# A minibinder for a pectinesterase inhibitor domain

The target is a pectinesterase inhibitor domain-containing protein from Orobanchaceae.

Target sequence: MKHFTPRFLLPIAILFLFTPHSLSYYEDTQSLIFKICTHTYNFGLCSNIFNRYLRSPTTDIIGLAEIAIIQTLKNASNTRTHILEAIRTEKRKKVRNGYRICESLYRSFVDEYKDADLDFKRGDYTSMLIHVGKCFGFVNGSSSVLRSLGRPAAQLLAQNAKNRVLVQMSLFCGYYITN

Starting binder: MKKKKKKKENPEKFKIKLLKFELKQFKEFKKELKDFGKDDDDPDDFKDLKKKILKKIEKFNKIQQKLIKKLEKRLKK

Predicted complex (target, then binder):
Amino acid sequence: MKHFTPRFLLPIAILFLFTPHSLSYYEDTQSLIFKICTHTYNFGLCSNIFNRYLRSPTTDIIGLAEIAIIQTLKNASNTRTHILEAIRTEKRKKVRNGYRICESLYRSFVDEYKDADLDFKRGDYTSMLIHVGKCFGFVNGSSSVLRSLGRPAAQLLAQNAKNRVLVQMSLFCGYYITN
Amino acid sequence: MKKKKKKKENPEKFKIKLLKFELKQFKEFKKELKDFGKDDDDPDDFKDLKKKILKKIEKFNKIQQKLIKKLEKRLKK
């Protein structure tokens, strides 16, 4: 006859590991990434960015939103720096003037995302969404400018296209947090 | 205190709201675009560029309005 105190502890541990209740409340990270990225203009890029910056295979929607916000702010800031460099070196006045319009849009983009990051960190996801939503206009306005300039703007247009996806990632993360 | 059960918005409805909000943002961009380069030494260089940009915005707006109508029809089914 087996008579162990460990037998009593073993059923408790199994219950924690295999409770359907725990499994039914976890939406796995890759499922969340799929739901967000299917609504972006570039599923592969969206999925790639999320997966590159995951800290955990069990990252929740808040963790994905953090990735989207931080990466958008970082990439928008870098693109603004590249626009400023382009303004400094571009000799064709009409192209340089287009870059000056884009710099103004990207200044607003970076400023709004700094506010969105603060709102996100304090848990004010509704205010965060308002700031991120404005940036959808800035990034698409910049797309219109850069397409008007032709080949000189090709590299900046590609950076802006990535930033457009990052804004969408932020918007749909915020949507799934608030809905 | 019972919190009212929030009605979940369909993600396709949210996508339509986003596309409509983008159209509104382009109205504001048009206003800002008119003011760009007014204080520049050669404002005529901005005039031709602004026309090109506005034409691109109008093309995008037409495509986007058609997409919004298509998506609204799919939601009614």

All structures and binding effects described here are predicted by computation, not measured.

## The leading loop and the two helices

The first trial changes binder lysine 8 to glutamine and phenylalanine 26 to lysine. Lys8 lies in the leading loop against target Asn179, while Phe26, in helix 1, covers target Asn140 and Gly141. The pair is predicted to be harmful, and the starting design remains the incumbent. The binder shifts, Gln8 finds no lasting partner, and Lys26 keeps only Asn140. A flexible, charged chain may cover a glycine less well than a flat ring does.

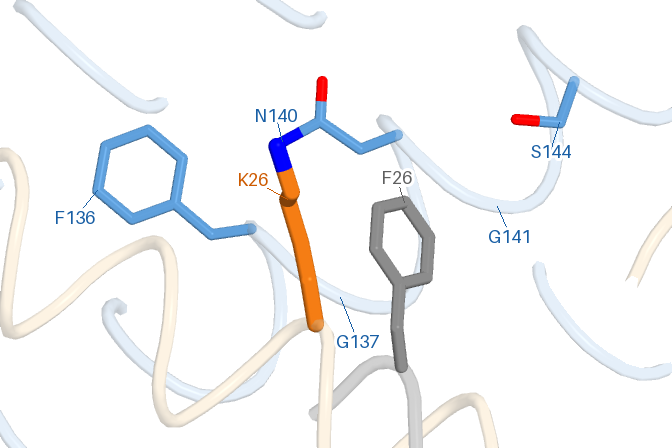
Phenylalanine 26 to lysine near target Asn140 and Gly141, with the old side chain gray, the new one orange and target residues blue. The close-ups each come from a single predicted structure, whose polar contacts are dashed; some don't hold up in repeat predictions, and the text doesn't count them.

The next trial changes glutamate 9 to serine and phenylalanine 36 to glutamine. The backbone of Glu9 hydrogen-bonds to target Tyr175 and Asn179, and Phe36, in the loop between the helices, rests on target Ile101 and Ser104. This is a much poorer predicted binder, with no reliable placement. Polar glutamine may be an unsuitable partner for Ile101, though the serine could also contribute.

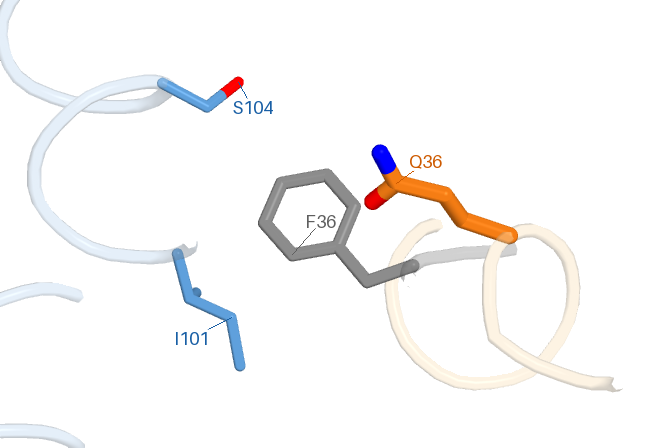
Phenylalanine 36 to glutamine, laid onto the earlier pose, beside target Ile101 and Ser104.

Lysine 6 to arginine, lysine 7 to leucine and phenylalanine 14 to arginine come together. Lys6 hydrogen-bonds to the backbone of target Thr178, Lys7 grazes target Asn179, and Phe14, in helix 1, meets target Phe172 and Tyr175. The set is predicted to be very harmful, leaving the binding mode uncertain. Putting a charge into that aromatic cluster is a plausible cause.

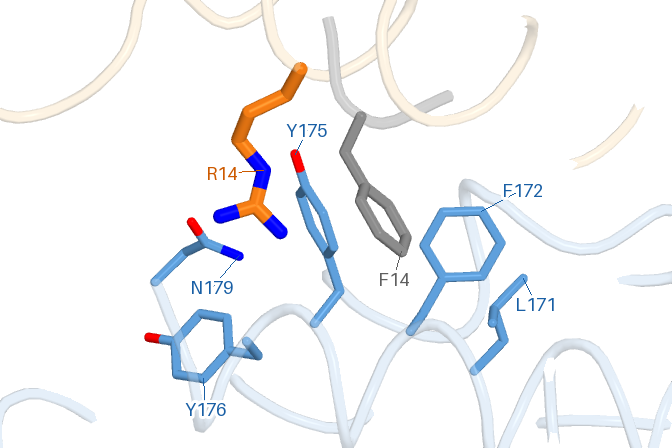
Phenylalanine 14 to arginine near target Leu171, Phe172 and Tyr175.

Lysine 15 to methionine is paired with aspartate 48 to glutamate. Lys15 only brushes target His39 and Phe172, and Asp48, in helix 2, forms a salt bridge with target Lys94. The result is a far better predicted binder and becomes the incumbent. Met15 settles against Phe172, Glu48 keeps the bridge, and binder Gln25 gains hydrogen bonds to the backbone of target Lys134 and Gly137. Methionine probably suits the aromatic surface better than lysine, but glutamate's longer reach may share the credit.

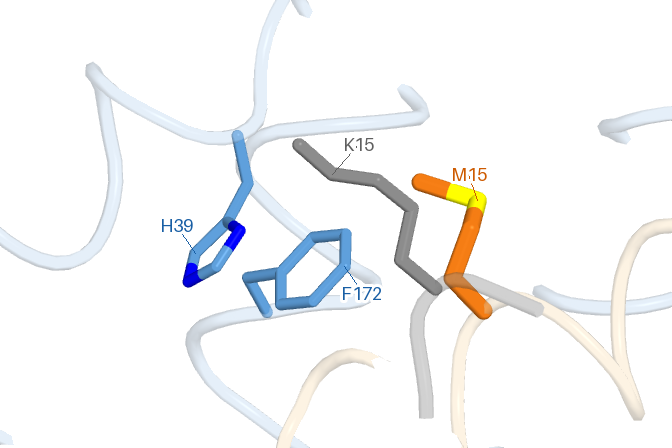
Lysine 15 to methionine beside target His39 and Phe172.

## The inward faces of the helices

The following trial combines lysine 2 to serine, leucine 18 to asparagine and phenylalanine 46 to leucine. Lys2 has no regular partner, Leu18 lies against target Phe136 and Leu171, and Phe46 leans on target Asn97. The prediction is strongly harmful, and the complex cannot be modelled with confidence. A polar amide at position 18 seems ill suited to its hydrophobic neighbors.

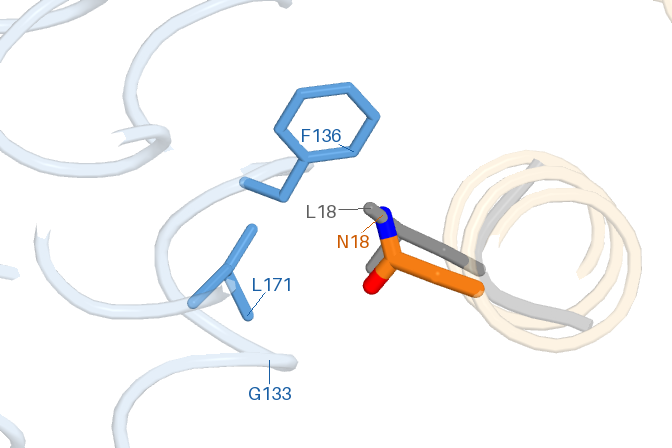
Leucine 18 to asparagine, laid onto the earlier pose, near target Gly133, Phe136 and Leu171.

Glutamate 22 to proline accompanies phenylalanine 46 to methionine. Glu22 touches target Phe136 and hydrogen-bonds to target Asn140, while Phe46 contacts target Asn97. A much poorer predicted binder results. Met46 still reaches Asn97, but Pro22, lying against target Phe136 and Gly137, cannot make the hydrogen bond. Proline may also strain helix 1.

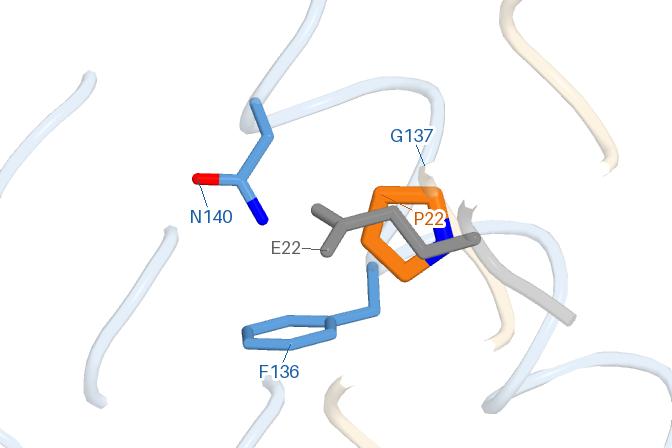
Glutamate 22 to proline near target Phe136, Gly137 and Asn140.

Next come glutamate 9 to threonine and phenylalanine 14 to methionine. Glu9 makes its backbone bonds to target Tyr175 and Asn179, and Phe14 now contacts target Leu171, Phe172 and Tyr175. Together they are predicted to be very harmful, and no dependable pose emerges. Methionine is hydrophobic, so the ring's shape may be what matters, although the loop mutation clouds that inference.

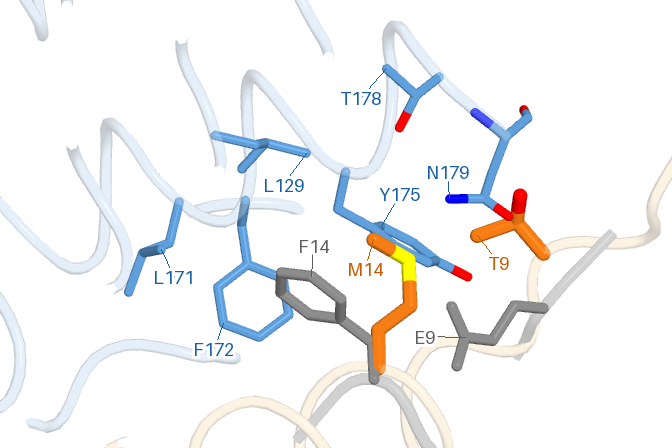
Phenylalanine 14 to methionine and glutamate 9 to threonine, laid onto the earlier pose, near target Leu171, Phe172, Tyr175 and Asn179.

In helix 2, a trial changes phenylalanine 46 to asparagine and isoleucine 53 to phenylalanine. The old residues touch target Asn97 and Val145, respectively. The variant is a far poorer predicted binder whose position is unresolved. Asparagine gives up a broad nonpolar surface, and a ring at position 53 may fit badly against Val145.

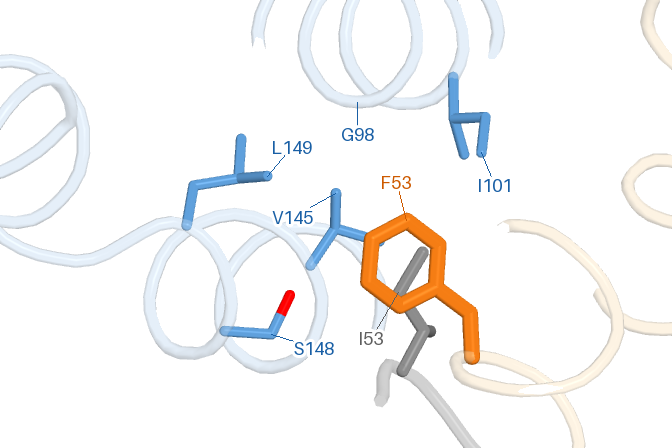
Isoleucine 53 to phenylalanine near target Val145, Ser148 and Leu149.

Phenylalanine 14 to valine, glutamate 22 to aspartate and isoleucine 53 to leucine are tried together. Phe14 sits in the aromatic cluster, Glu22 bonds to target Asn140, and Ile53 meets target Val145. These mutations are predicted to do great harm, with no trustworthy arrangement of the chains. Valine and aspartate may both be too short to preserve the old contacts.

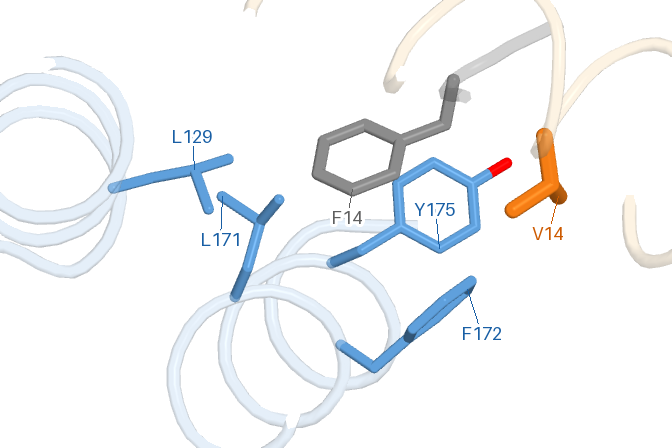
Phenylalanine 14 to valine near target Leu171, Phe172 and Tyr175.

Leucine 33 to arginine joins leucine 49 to methionine. Both leucines touch target Ile101, and Leu49 also meets target Asn97. Predicted binding is much poorer, and the docking is uncertain. Arginine may be repelled by the nearby target Arg100, but methionine's part cannot be separated.

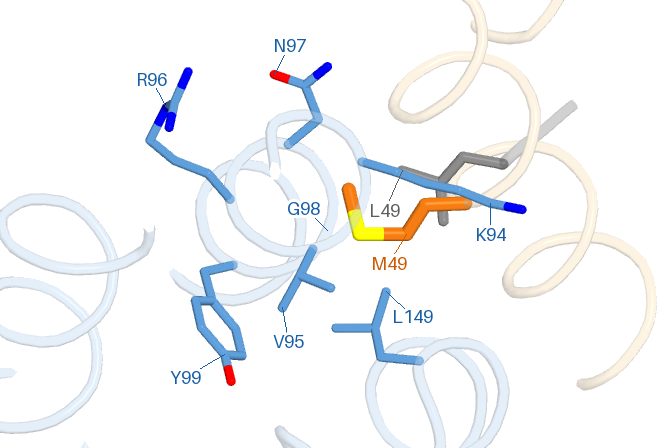
Leucine 49 to methionine, laid onto the earlier pose, near target Lys94, Asn97 and Gly98.

## Around target Arg147 and Asn140

Another trial changes asparagine 10 to lysine and lysine 56 to glutamate. Asn10 skims target Tyr175, and Lys56, in helix 2, lies against target Ser144, Arg147 and Ser148. The pair is predicted to be helpful and is carried into the incumbent. Both new residues keep the same neighbors, while binder Phe26 and Phe29 gain contact with target Gly137 and Gly141, respectively. Replacing a positive charge beside Arg147 with a negative one is the likeliest benefit.

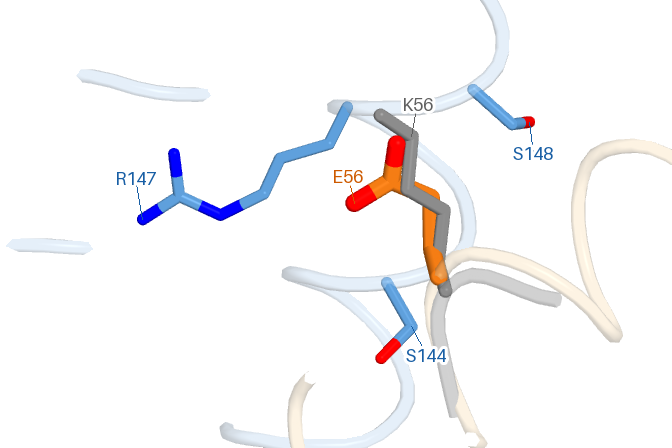
Lysine 56 to glutamate beside target Ser144, Arg147 and Ser148.

Leucine 18 to tyrosine comes with glutamine 25 to asparagine. Leu18 fits against target Gly133, Phe136 and Leu171, and Gln25 bonds to the backbone of target Lys134 and Gly137. This makes a much poorer predicted binder. Tyr18 loses Phe136, and Asn25 retains only glancing contact. The shorter amide apparently cannot reach the backbone, and tyrosine may be the wrong shape for leucine's niche.

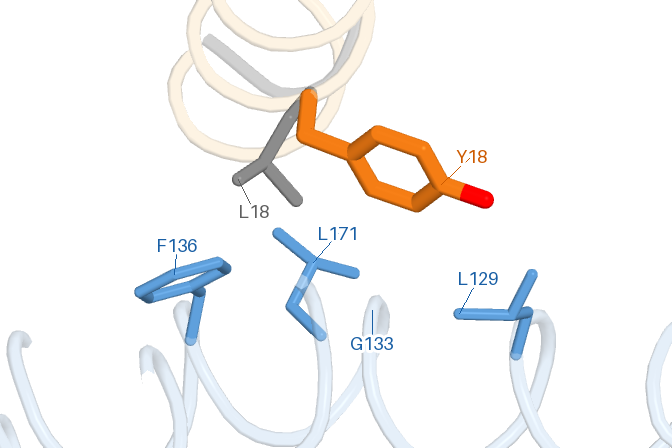
Leucine 18 to tyrosine near target Gly133, Phe136 and Leu171.

The next set is glutamate 22 to glutamine, leucine 33 to valine and leucine 67 to glutamate. Glu22 contacts target Phe136 and bonds to Asn140, Leu33 now only grazes target Ile101, and Leu67 has no stable target contact. A better predicted binder emerges, and all three mutations enter the incumbent. Gln22 keeps Phe136 and the hydrogen bond and adds target Gly137, while Val33 and Glu67 make no lasting target contact. A neutral amide of glutamate's length may be easier to bury, although the other mutations could act indirectly.

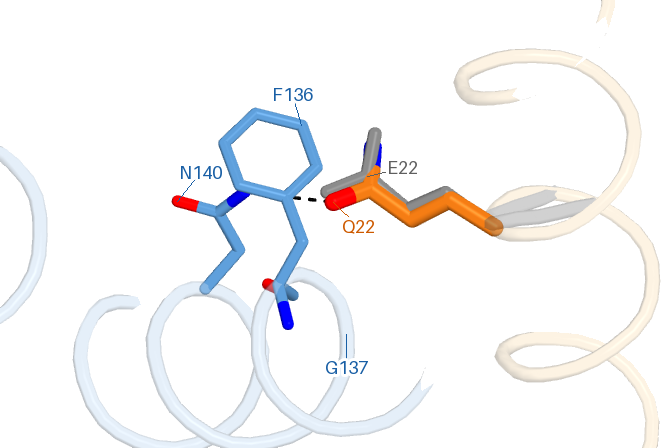
Glutamate 22 to glutamine near target Phe136, Gly137 and Asn140.

## The patches around target Tyr175 and Lys94

Glutamate 9 to tyrosine, lysine 10 to alanine and phenylalanine 14 to isoleucine are combined. Glu9 bonds through its backbone to target Tyr175 and Asn179, Lys10 brushes Tyr175, and Phe14 spans target Leu171, Phe172 and Tyr175. The combination is predicted to be very harmful. Tyr9 meets target Lys35, Tyr175 and Tyr176, and the backbone of Ala10 bonds to Tyr175, but position 9 loses its hydrogen bonds and Ile14 misses Leu171. The rearranged loop seems not to compensate for these losses.

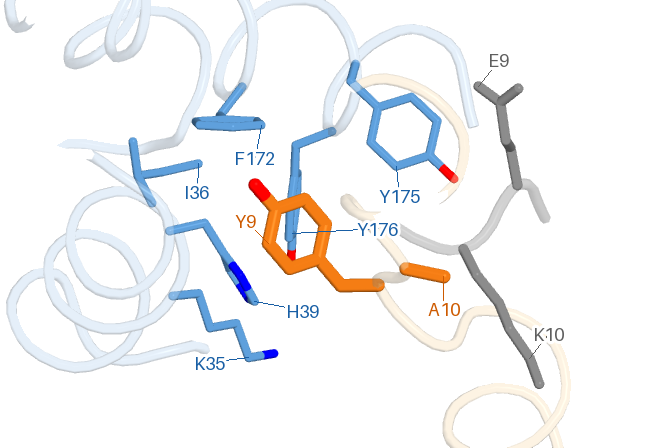
Glutamate 9 to tyrosine and lysine 10 to alanine, with the old binder laid onto the new pose, near target Lys35, Tyr175 and Tyr176.

Phenylalanine 36 to leucine is tested with glutamate 48 to glutamine. Phe36 rests on target Asn97 and Ile101, and Glu48 forms its salt bridge with target Lys94. The pair is predicted to be harmless but brings no gain, so the incumbent stands. Leu36 still covers Ile101, and Gln48 still lies along Lys94. Neither the ring nor the salt bridge appears essential.

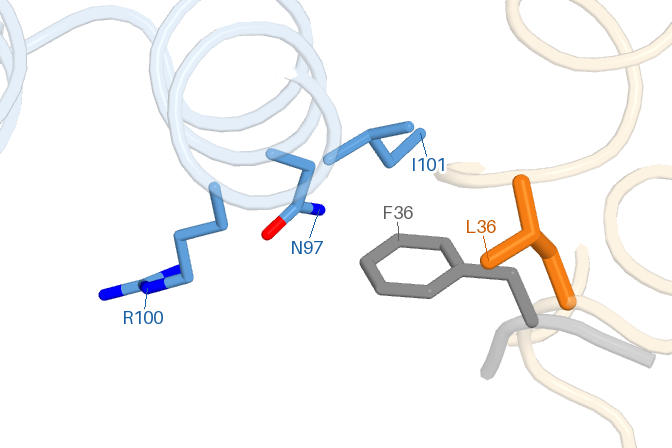
Phenylalanine 36 to leucine near target Asn97, Arg100 and Ile101.

A further trial changes phenylalanine 26 to proline, glutamate 48 to aspartate and isoleucine 53 to valine. Phe26 covers target Gly137, Asn140 and Gly141, Glu48 pairs with target Lys94, and Ile53 touches target Val145. The variant is a far poorer predicted binder. Asp48 keeps the salt bridge and Val53 keeps Val145, but Pro26 loses hold of the target. The missing ring and a disturbed helix are the likeliest causes.

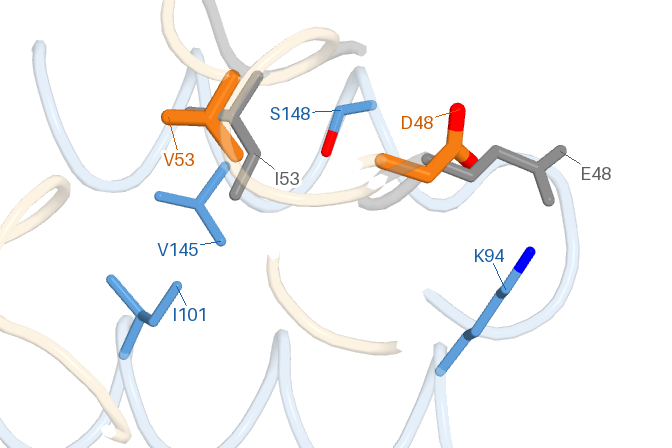
Isoleucine 53 to valine and glutamate 48 to aspartate near target Val145 and Lys94.

Phenylalanine 21 to leucine is paired with lysine 52 to aspartate. Phe21 leans on target Lys134, and Lys52 sits close to the like charge of target Lys94. The mutations are predicted to be neutral and are not kept. Asp52 forms a salt bridge with Lys94, while Leu21 merely skims target Gly133. The gain and loss may cancel, or both may be minor.

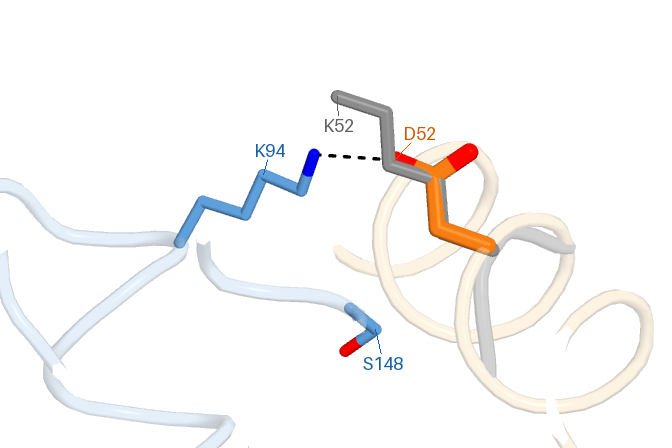
Lysine 52 to aspartate near target Lys94 and Ser148.

Proline 11 to leucine accompanies phenylalanine 36 to tryptophan. Pro11 begins helix 1 against target His39 and Tyr175, and Phe36 contacts target Asn97 and Ile101. The predicted effect is severely harmful. Leu11 adds target Phe172 and a backbone bond to Tyr175, but binder Glu9 loses its hydrogen bonds, and Trp36 keeps only Ile101. Proline may hold the leading loop in position, and tryptophan may be too bulky.

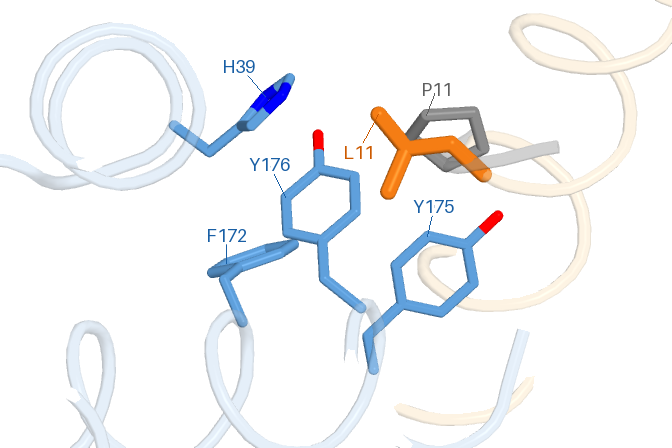
Proline 11 to leucine near target His39, Phe172 and Tyr175.

## The assembled interface

The best design carries Lys10, Met15, Gln22, Val33, Glu48, Glu56 and Glu67. It is a far better predicted binder than the start, and its interface is modelled with confidence.

Final binder: MKKKKKKKEKPEKFMIKLLKFQLKQFKEFKKEVKDFGKDDDDPDDFKELKKKILKEIEKFNKIQQKEIKKLEKRLKK

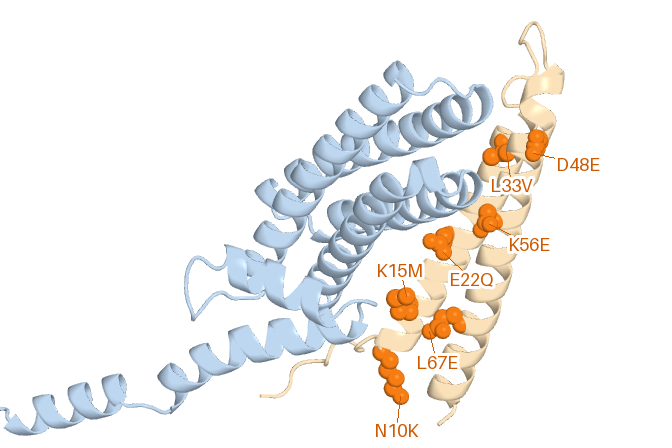
The final complex, with the target pale blue, the binder pale orange and side chains that differ from the start as orange spheres.

The predictions favor a largely hydrophobic face on helix 1. Binder Phe14, Met15 and Leu18 cover the target patch formed by Phe136, Leu171, Phe172 and Tyr175, while binder Phe26 and Phe29 lie over the surface around target Gly141. Between them, full-length glutamines at positions 22 and 25 reach target Asn140 and the backbone of Lys134. Keeping Glu9 and Pro11 preserves the loop's bonds to target Tyr175 and Asn179.

On helix 2, the predictions favor retaining Phe46, Leu49 and Ile53, with acidic residues facing the target's positive charges. In the final model, binder Asp45, Glu48 and Glu56 pair with target Lys93, Lys94 and Arg147, respectively, although glutamine is tolerated at position 48. Position 36 appears to suit phenylalanine or leucine.

Because mutations always come in groups, individual preferences remain inferences. The predictions argue against replacing the rings at positions 14, 26 and 46, placing polar side chains at position 18, shortening residues 22 and 25, or introducing proline into the middle of helix 1.